A tryptophan on a beta strand, its broad indole ring neighbouring a C-terminal helix, was the most distinctive residue of this site on the growth inhibitor PemK from Sphingomonas. The binder was a 122-residue nanobody. All the structures and binding outcomes here were computed, and none came from an assay.

Target sequence: MTDFRPGALARVPFPYVDKNRLSHRPAVVVAVVPDGPEGPLLWVLMVTSAENPRWPGDIDVIDNHAAVGLPAPSLIRTAKIATVAARDAEWRGDIGPDLWAAVCERLGRHAQAWQSA

Starting nanobody: QVQLAESGGGLVQAGGSLRLSCAASGRLSRFLGMGWFRQAPGKERDFVAGIFNLDGRLYYADSVKGRFTITRDNYKNTLYLQMDSLKPEDTAVYYCKGVTLNTSTNELYPVWGQGTLVTVSS

Folding the sequences together gives this model.
Amino acid sequence: MTDFRPGALARVPFPYVDKNRLSHRPAVVVAVVPDGPEGPLLWVLMVTSAENPRWPGDIDVIDNHAAVGLPAPSLIRTAKIATVAARDAEWRGDIGPDLWAAVCERLGRHAQAWQSA
Amino acid sequence: QVQLAESGGGLVQAGGSLRLSCAASGRLSRFLGMGWFRQAPGKERDFVAGIFNLDGRLYYADSVKGRFTITRDNYKNTLYLQMDSLKPEDTAVYYCKGVTLNTSTNELYPVWGQGTLVTVSS
């Protein structure tokens, strides 16, 4: 049984693109929410190919992708948080302290917007 | 959906202290960030203090730095605001806010408590 932690790299179902077949994509776990209706939920950032157009807040994993367990140059997409069930996710590793710090910095910018009433 | 409920408000003399509590109906880990806001009569709702849950960063409005302390208790699922050296200008309704993710839209949205009145007399 795998306990996910913030900073974990996981493979998760990709529910938004392929309605006729399941595919899995890498994702970074940012939070574990233990009170989900069918067990723990994960809040994740989707990881995508570095060949895709960049969004504001994307974190490049170009020269270091293999070291964190990604098969190709990638982007961590911090502008879009998704929810997945932990039971549907497969642990693949950890992005490490440098990438985690970058994730927290980007997400901290988003959280600062909630200081408006 | 997680609900927030404030308590601990009341009447206090200037220079005094109060501790506000914000009890969540679920785990605090369901929030990306949490904080306290206040609204004085005839004024807009203003930020007081906040915490970013992923790394524990704290934020304070300039008007309360050094006097107010935000803390949380993850076992009791409760956010606190310790208010010291209170001034008449601190009189307001204090609101707890949490920012969480809508699992259907994956959009962040605020959850607010009902508010608790703090009155600081001269």
């Amino acid at each position: 049984m795998t306990d996910f932690r913030p900073g974990a790299l996981a493979r998760v179902p990709f529910p938004y693109v392929d309605k006729n077949r399941l595919s899995h994509r890498p994702a970074v776990v940012v939070a574990v929410v233990p009170d989900g209706p069918e067990g723990p939920l994960l809040w994740v950032l989707m990881v995508t190919s570095a060949e895709n157009p960049r969004w504001p807040g994307d974190i490049d994993v170009i020269d270091n992708h293999a070291a964190v367990g990604l098969p190709a140059p990638s982007l961590i997409r911090t502008a879009k948080i998704a929810t997945v069930a932990a039971r549907d996710a497969e642990w693949r590793g950890d992005i490490g302290p440098d990438l985690w710090a970058a994730v927290c910095e980007r997400l901290g910018r988003h959280a600062q917007a909630w200081q408006s009433a | 959906q997680v609900q927030l409920a404030e308590s601990g408000g009341g009447l206090v003399q200037a220079g005094g202290s109060l501790r506000l509590s914000c009890a969540a109906s679920g785990r605090l880990s369901r929030f990306l960030g949490m904080g306290w806001f206040r609204q004085a009569p005839g004024k807009e709702r203003d930020f007081v203090a906040g915490i970013f849950n992923l790394d524990g960063r704290l934020y304070y409005a300039d008007s309360v730095k050094g006097r107010f302390t935000i803390t949380r208790d993850n076992y009791k699922n409760t956010l606190y605001l310790q208010m010291d050296s209170l001034k008449p200008e601190d009189t307001a309704v204090y609101y707890c806010k949490g920012v969480t993710l809508n699992t259907s839209t994956n959009e962040l949205y605020p959850v607010w408590g009902q508010g608790t009145l703090v009155t600081v007399s001269s």

Numbering runs sequentially along each chain, with no antibody scheme. At the start, CDR1 lay by the target's Val33 and Pro34, CDR2 faced its helix, CDR3 reached Trp43, Ile81 to Thr83 and Trp114, and the framework met its tail. Every substitution below was in the nanobody, and each candidate was built from and compared with the current lead.

The first candidate was p.Ser29Asp/p.Phe31Leu in CDR1, where Ser29 grazed the target's Val32 and Pro34 and Phe31 had no steady partner. It was predicted to impair binding. No reliable pose emerged. A charge beside nonpolar residues may have been costly, or Phe31 may have supported the loop.

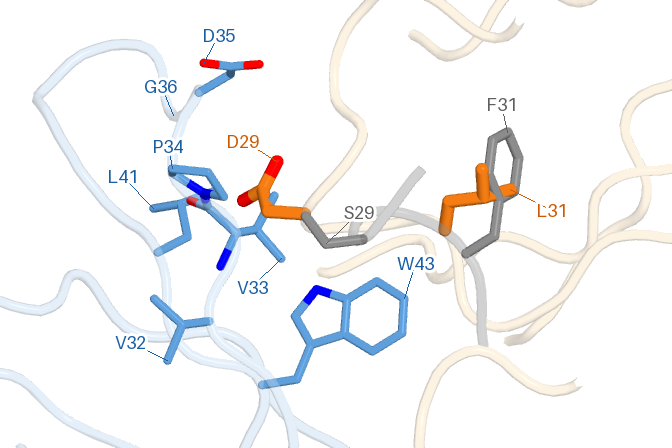
Close-up of p.Ser29Asp/p.Phe31Leu laid onto the lead's pose near target Val32 and Pro34, with old side chains gray, new ones orange and target residues blue. Here and below, any dashes link polar atoms that lie close in one sampled model; only those that persist from model to model count as bonds in the text.

In p.Arg30Gly/p.Phe52Trp/p.Leu54Gly, Arg30 had rested on the target's Val33, Phe52 on its Leu107, Gly108 and Ala111, and Leu54 on its Leu107. The prediction was impaired binding, with no dependable placement. The glycines removed packing surface while tryptophan added bulk against the helix, and either could have hurt.

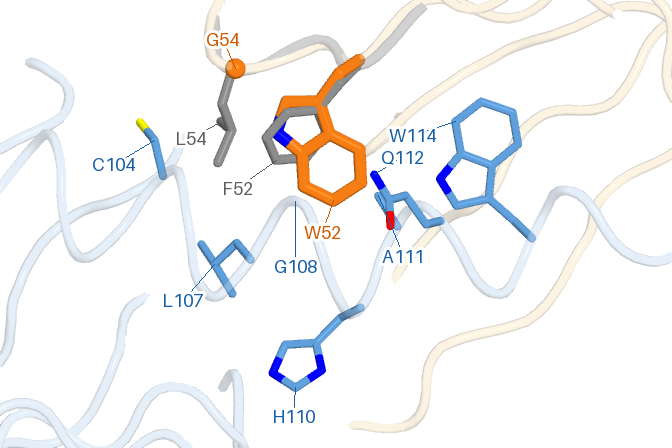
The p.Phe52Trp/p.Leu54Gly substitutions overlaid on the lead's pose by target Leu107, Gly108 and Ala111.

Next came p.Thr100Ile, at a CDR3 residue that only brushed the target's Trp43. This alone was predicted to impair binding, and the pose became uncertain. So faint a contact did not explain the result, though the threonine hydroxyl may have helped shape the loop.

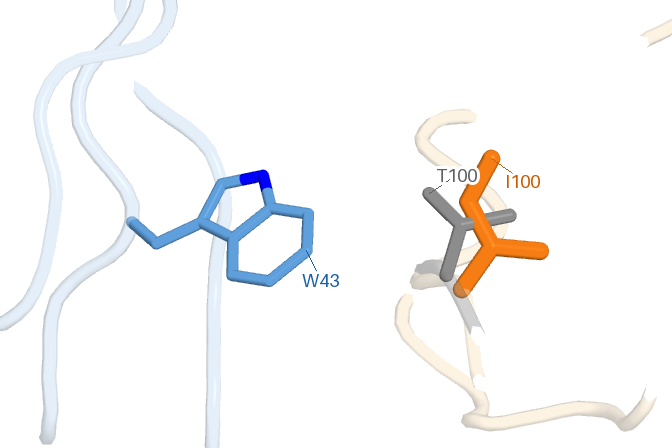
The p.Thr100Ile substitution beside target Trp43.

With p.Arg27Leu/p.Lys97Pro/p.Asn106Asp, the old residues were Arg27, on the target's Pro34, Asn106, on its Ala82, and Lys97, which packed on its Trp114 and hydrogen-bonded to the backbone of Trp114 and Ser116. Predicted binding was impaired, and no convincing complex formed. Proline cannot donate hydrogen bonds and distorts strands, making it a plausible but unisolated cause.

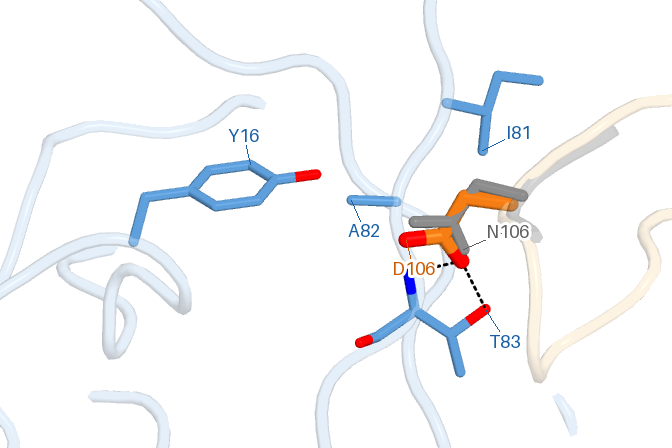
The p.Asn106Asp substitution near target Ile81, Ala82 and Thr83.

The candidate p.Arg30Tyr/p.Tyr59Thr/p.Val99Ile replaced residues touching the target's Val33, Gln112 and Trp114, respectively. It left predicted binding essentially unchanged. Ile99 still packed on Trp114, Tyr30 and Thr59 made only glancing contacts, and the nanobody's Arg57 lost its hydrogen bond to the target's Cys104 backbone. The lost contacts were apparently dispensable or offset.

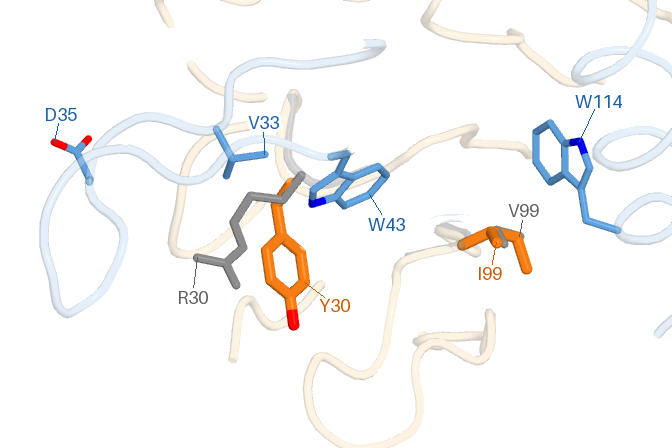
The p.Arg30Tyr/p.Val99Ile substitutions with target Val33, Trp43 and Trp114.

In p.Arg30Ala/p.Gly56Ser/p.Glu107Lys, only Arg30 had a steady partner, the target's Val33. Binding was predicted to stay about the same. Ala30 skimmed the target's Trp43, while Ser56 and Lys107 stayed clear, suggesting again that the arginine contributed little.

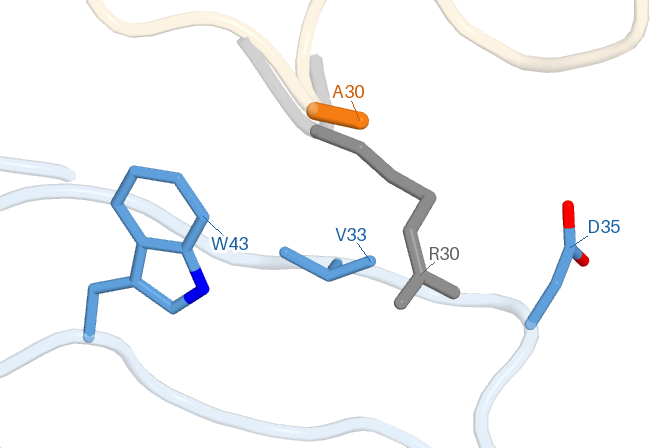
The p.Arg30Ala substitution near target Val33 and Trp43.

The same Arg30 changed in p.Arg30Pro/p.Gly33Val, along with the nanobody's Gly33, which just reached the target's Trp114. The pair was predicted to improve binding and became the current lead. Pro30 packed on the target's Ala31, Val33 and Trp43, the nanobody's new Val33 met Ala111 and Trp114, and its Leu54 gained target Trp100. Compact nonpolar side chains probably filled this greasy surface better, and proline may have stiffened CDR1, but their shares could not be separated.

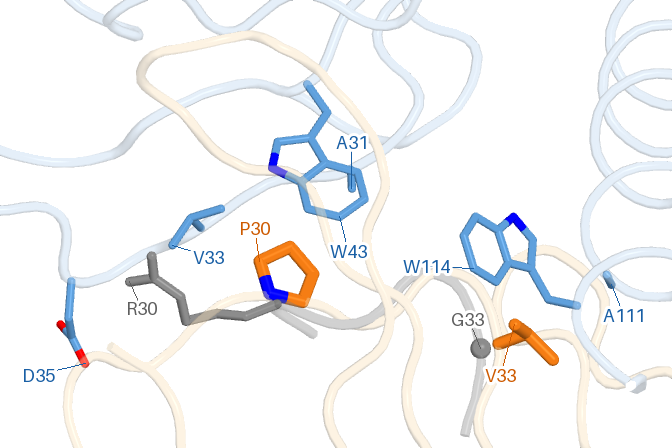
The p.Arg30Pro/p.Gly33Val substitutions against target Ala31, Val33, Trp43, Ala111 and Trp114.

In CDR2, p.Leu54Gly/p.Asp55Asn altered Leu54, by then lying on the target's Val30, Trp100 and Leu107, and Asp55, on its Cys104. It was predicted to impair binding severely, leaving no trustworthy pose. Stripping the leucine from that hydrophobic patch seemed the likelier cause.

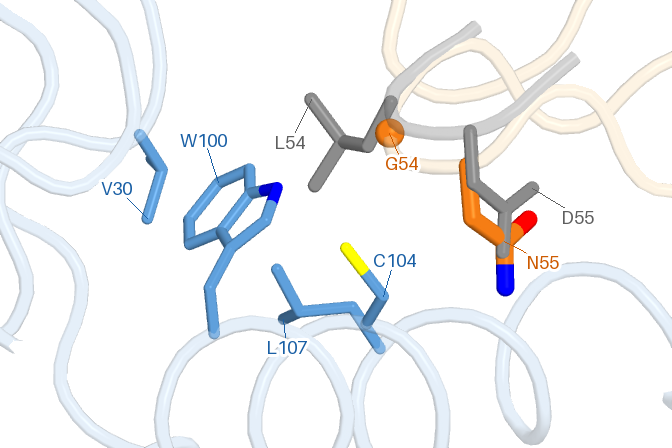
The p.Leu54Gly/p.Asp55Asn substitutions by target Val30, Trp100, Cys104 and Leu107.

For p.Leu32Phe/p.Asn106Leu/p.Leu108Gln, both leucines had only light contacts, Leu32 with the target's Trp43, Leu107 and His110, and Leu108 with its Ile81, His110 and Trp114. Asn106 packed on target Ala82 and hydrogen-bonded to the backbone and side chain of Thr83. Predicted binding was greatly impaired, and the complex could not be placed with confidence. A leucine side chain cannot make those bonds, though the other substitutions may have contributed.

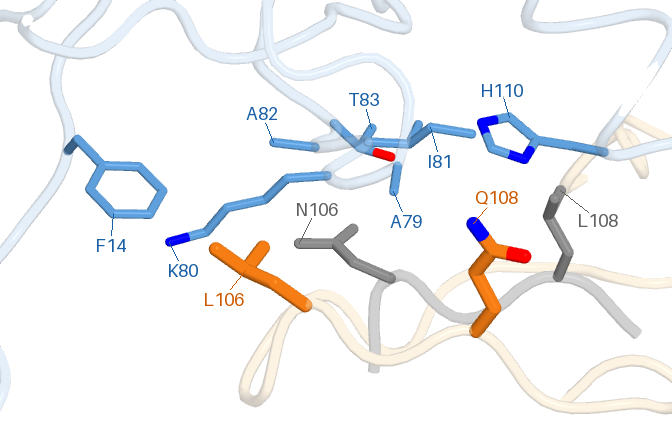
The p.Asn106Leu/p.Leu108Gln substitutions near target Ile81, Ala82, Thr83 and His110.

The CDR3 candidate p.Lys97Pro/p.Leu101Phe/p.Leu108Phe changed the lysine bonded to the target's Trp114 and Ser116, the leucine packed on its Trp43 and Ile81, and the lightly touching Leu108. A large impairment of binding was predicted, without a settled pose. Proline was again suspect, and the added rings may have crowded the interface.

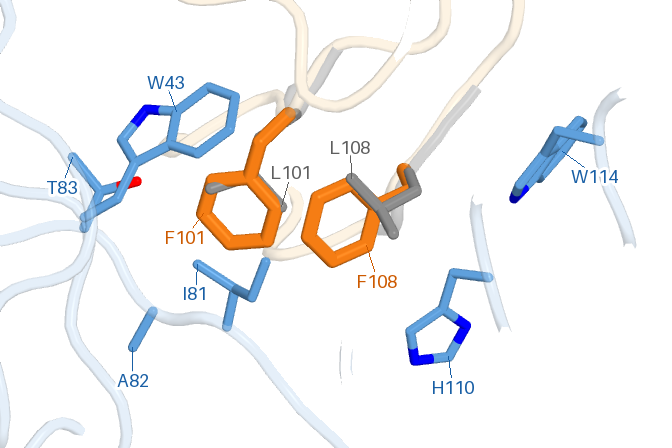
The p.Leu108Phe/p.Leu101Phe substitutions superimposed on the lead's pose by target Trp43, Ile81 and Trp114.

Then came p.Phe52Asn/p.Asp55Asn/p.Thr103Ser. Phe52 had covered the target's Cys104, Leu107, Gly108 and Ala111, Asp55 touched its Cys104, and Thr103 its Thr83. This set was predicted to improve binding and took over as the current lead. Asn52 hydrogen-bonded to the Cys104 backbone, and Asn55 kept its packing there. Ser103 hydrogen-bonded to Trp43 and, through its own backbone, to Thr83. Elsewhere, the nanobody's Leu54 traded target Trp100 for Cys104, Val99 gained Ala111, Asn106 gained Ile81, and Phe37 lost Ala117. Smaller polar side chains may have allowed closer seating, though none was tested alone.

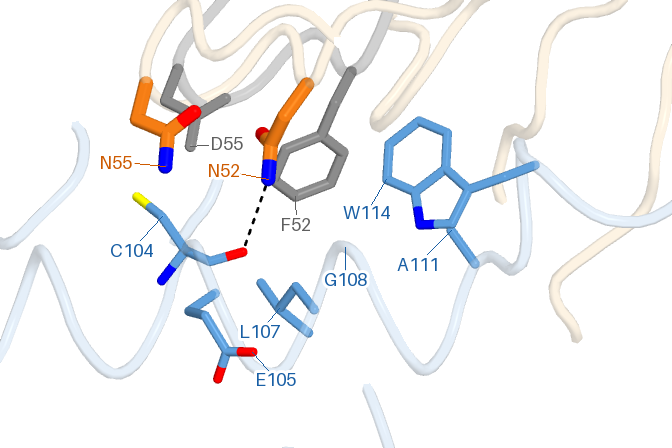
The p.Phe52Asn/p.Asp55Asn substitutions along target Cys104, Leu107, Gly108 and Ala111.

In p.Val33Gly/p.Ile51Phe, the nanobody's Val33 had packed on the target's Ala111, while Ile51 had no steady contact. Binding was predicted to be sharply impaired, and no clear pose remained. Glycine gave up the helix contact, but a bulkier residue at 51 could also have disturbed the nanobody's core.

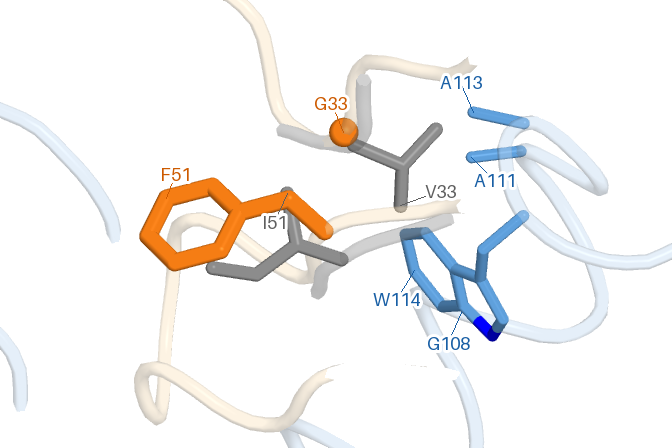
The p.Val33Gly/p.Ile51Phe substitutions near target Ala111 and Trp114.

Lys97 was only grazing the target's Gln115, and Leu101 still sat on its Trp43 and Ile81, when p.Lys97Arg/p.Leu101Trp was tried. The pair was predicted to impair binding heavily, with no credible docking. As with phenylalanine earlier, a large ring at 101 may not have fitted, although arginine could not be excluded.

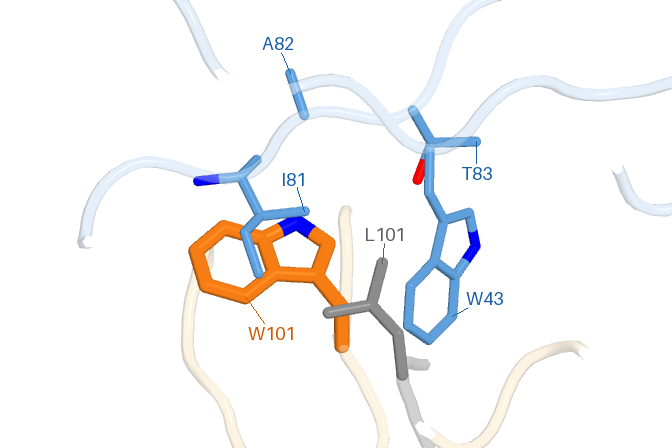
The p.Leu101Trp substitution beside target Trp43 and Ile81.

The single substitution p.Leu32Ile changed a CDR1 residue then packing on the target's Trp43 and Ala111. Improved binding was predicted, making this the current lead. Ile32 packed on target Leu107 instead, and the nanobody's Lys97 gained a hydrogen bond to the target's Gln115 backbone. Since the residues are isomers, the benefit presumably came from shape, with branching nearer the backbone suiting the helix face.

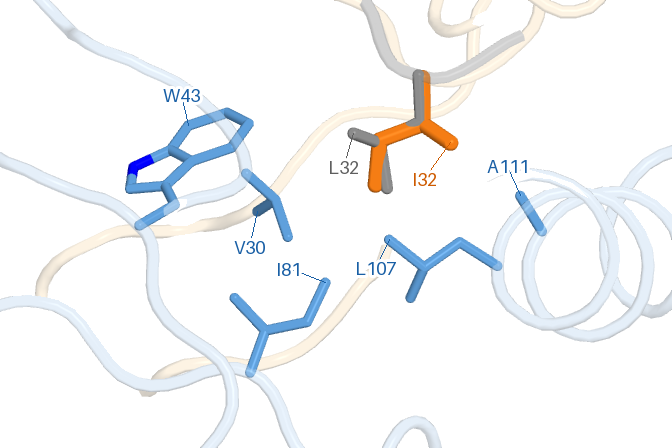
The p.Leu32Ile substitution among target Trp43, Leu107 and Ala111.

With p.Ser29Met, the outgoing serine had been in faint contact with the target's Trp43. Predicted binding hardly moved, and the current lead stayed. Met29 packed on Trp43 and the nanobody's Leu108 gained target Ile81, so extra contact did not guarantee a benefit. Ordering a flexible methionine may have cancelled the gain.

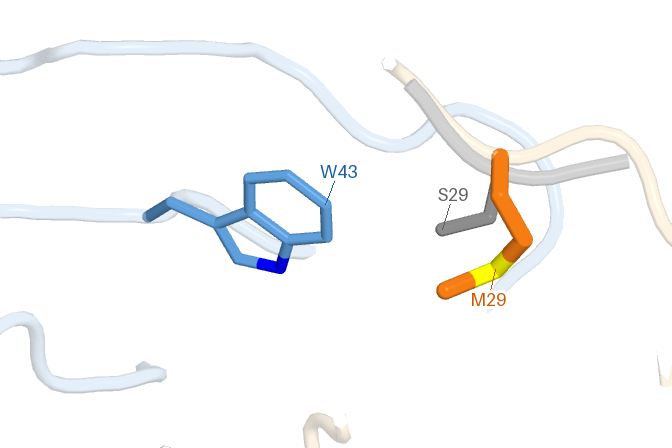
The p.Ser29Met substitution next to target Trp43.

The candidate p.Ser29Pro/p.Met34Leu/p.Asn106Gly replaced that serine, the noncontacting Met34, and Asn106, which packed on the target's Ile81 and Ala82 and hydrogen-bonded to its Thr83. It was predicted to impair binding substantially. Pro29 packed on target Trp43 and Leu34 touched nothing steadily, while Gly106 merely brushed Ile81 and the nanobody's Ser103 lost its bond to Trp43. Losing this polar network probably outweighed the added packing, which included Ile32 on Trp43 and Leu108 on Ala111.

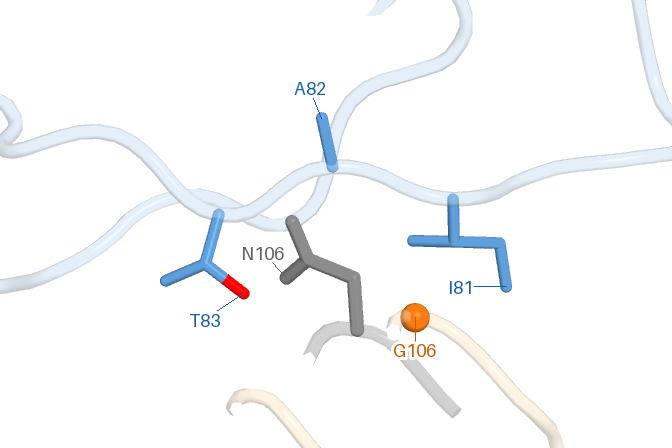
The p.Asn106Gly substitution by target Ile81, Ala82 and Thr83.

In p.Ile32Glu/p.Ser103Thr/p.Asn106Glu, Ile32 had rested on the target's Leu107, Ser103 had bonded to its Trp43 and Thr83, and Asn106 to Thr83. The prediction was strongly impaired binding, with the pose unresolved. Earlier leads had carried Thr103, so the glutamates were likelier causes, one putting charge on a nonpolar face and the other replacing a hydrogen-bonding amide.

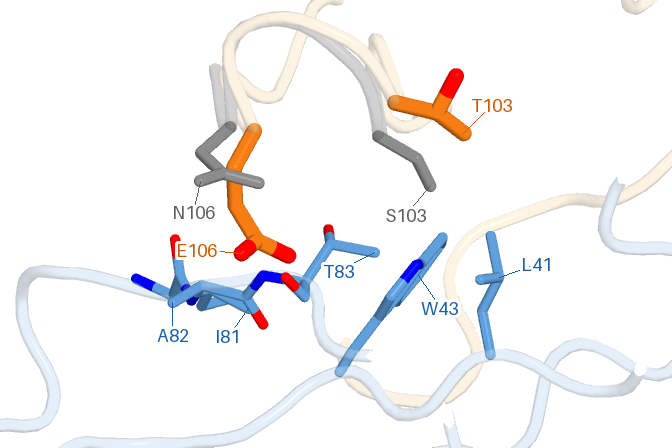
The p.Asn106Glu/p.Ser103Thr substitutions laid over the lead's pose near target Trp43, Ile81 and Thr83.

For p.Leu54Phe/p.Tyr59Trp, Leu54 had packed on the target's Cys104 and Leu107, and Tyr59 had skimmed its Gln112. Binding was predicted to be markedly impaired. Phe54 added target Val30 and Trp100, Trp59 reached Trp114, and framework Arg45 met Ala117, but the hydrogen bonds from Lys97 to target Gln115 and Ser103 to target Trp43 disappeared. The larger rings may have shifted the nanobody off its polar anchors.

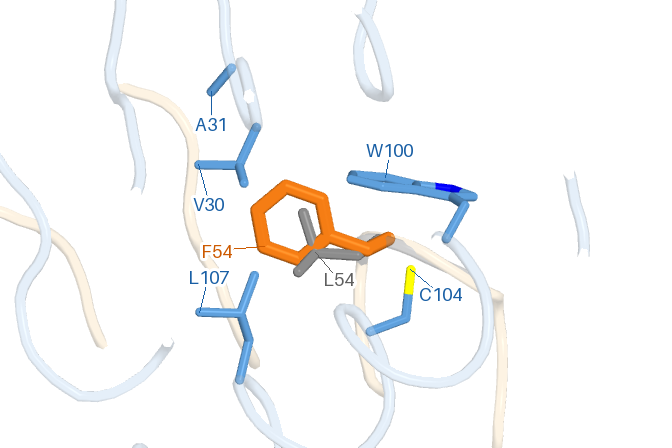
The p.Leu54Phe substitution against target Val30, Trp100, Cys104 and Leu107.

The best design overall carried p.Arg30Pro/p.Leu32Ile/p.Gly33Val/p.Phe52Asn/p.Asp55Asn/p.Thr103Ser. It was predicted to bind far better than the starting nanobody, with moderate confidence in the modelled interface.

Final nanobody: QVQLAESGGGLVQAGGSLRLSCAASGRLSPFIVMGWFRQAPGKERDFVAGINNLNGRLYYADSVKGRFTITRDNYKNTLYLQMDSLKPEDTAVYYCKGVTLNSSTNELYPVWGQGTLVTVSS

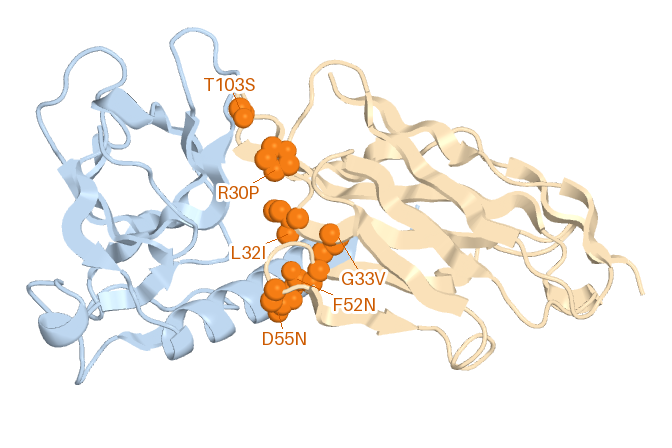
The whole final complex, with the target pale blue, the nanobody pale orange and side chains differing from the start as orange spheres.

The predictions favored compact nonpolar side chains on the target's hydrophobic surfaces: nanobody Pro30 and Leu101 around target Trp43, Ile32 and Leu54 on Leu107, and Val33 and Val99 on Ala111. They also favored well-placed hydrogen bonds, from Asn52 to the target's Cys104 backbone, Ser103 to its Trp43 and Thr83, Asn106 to its Thr83, and Lys97 to the backbone of its tail.

They disfavored candidates with aromatic bulk at nanobody positions 32, 54 or 101, glycine in place of Val33 or Leu54, acidic residues at 29 or 32, isoleucine at 100, or any replacement tried for Lys97 or Asn106. Most of those substitutions came in groups, so individual blame remained uncertain. Overall, the predictions favored a snug fit that preserved the hydrogen bonds over simply adding contact area.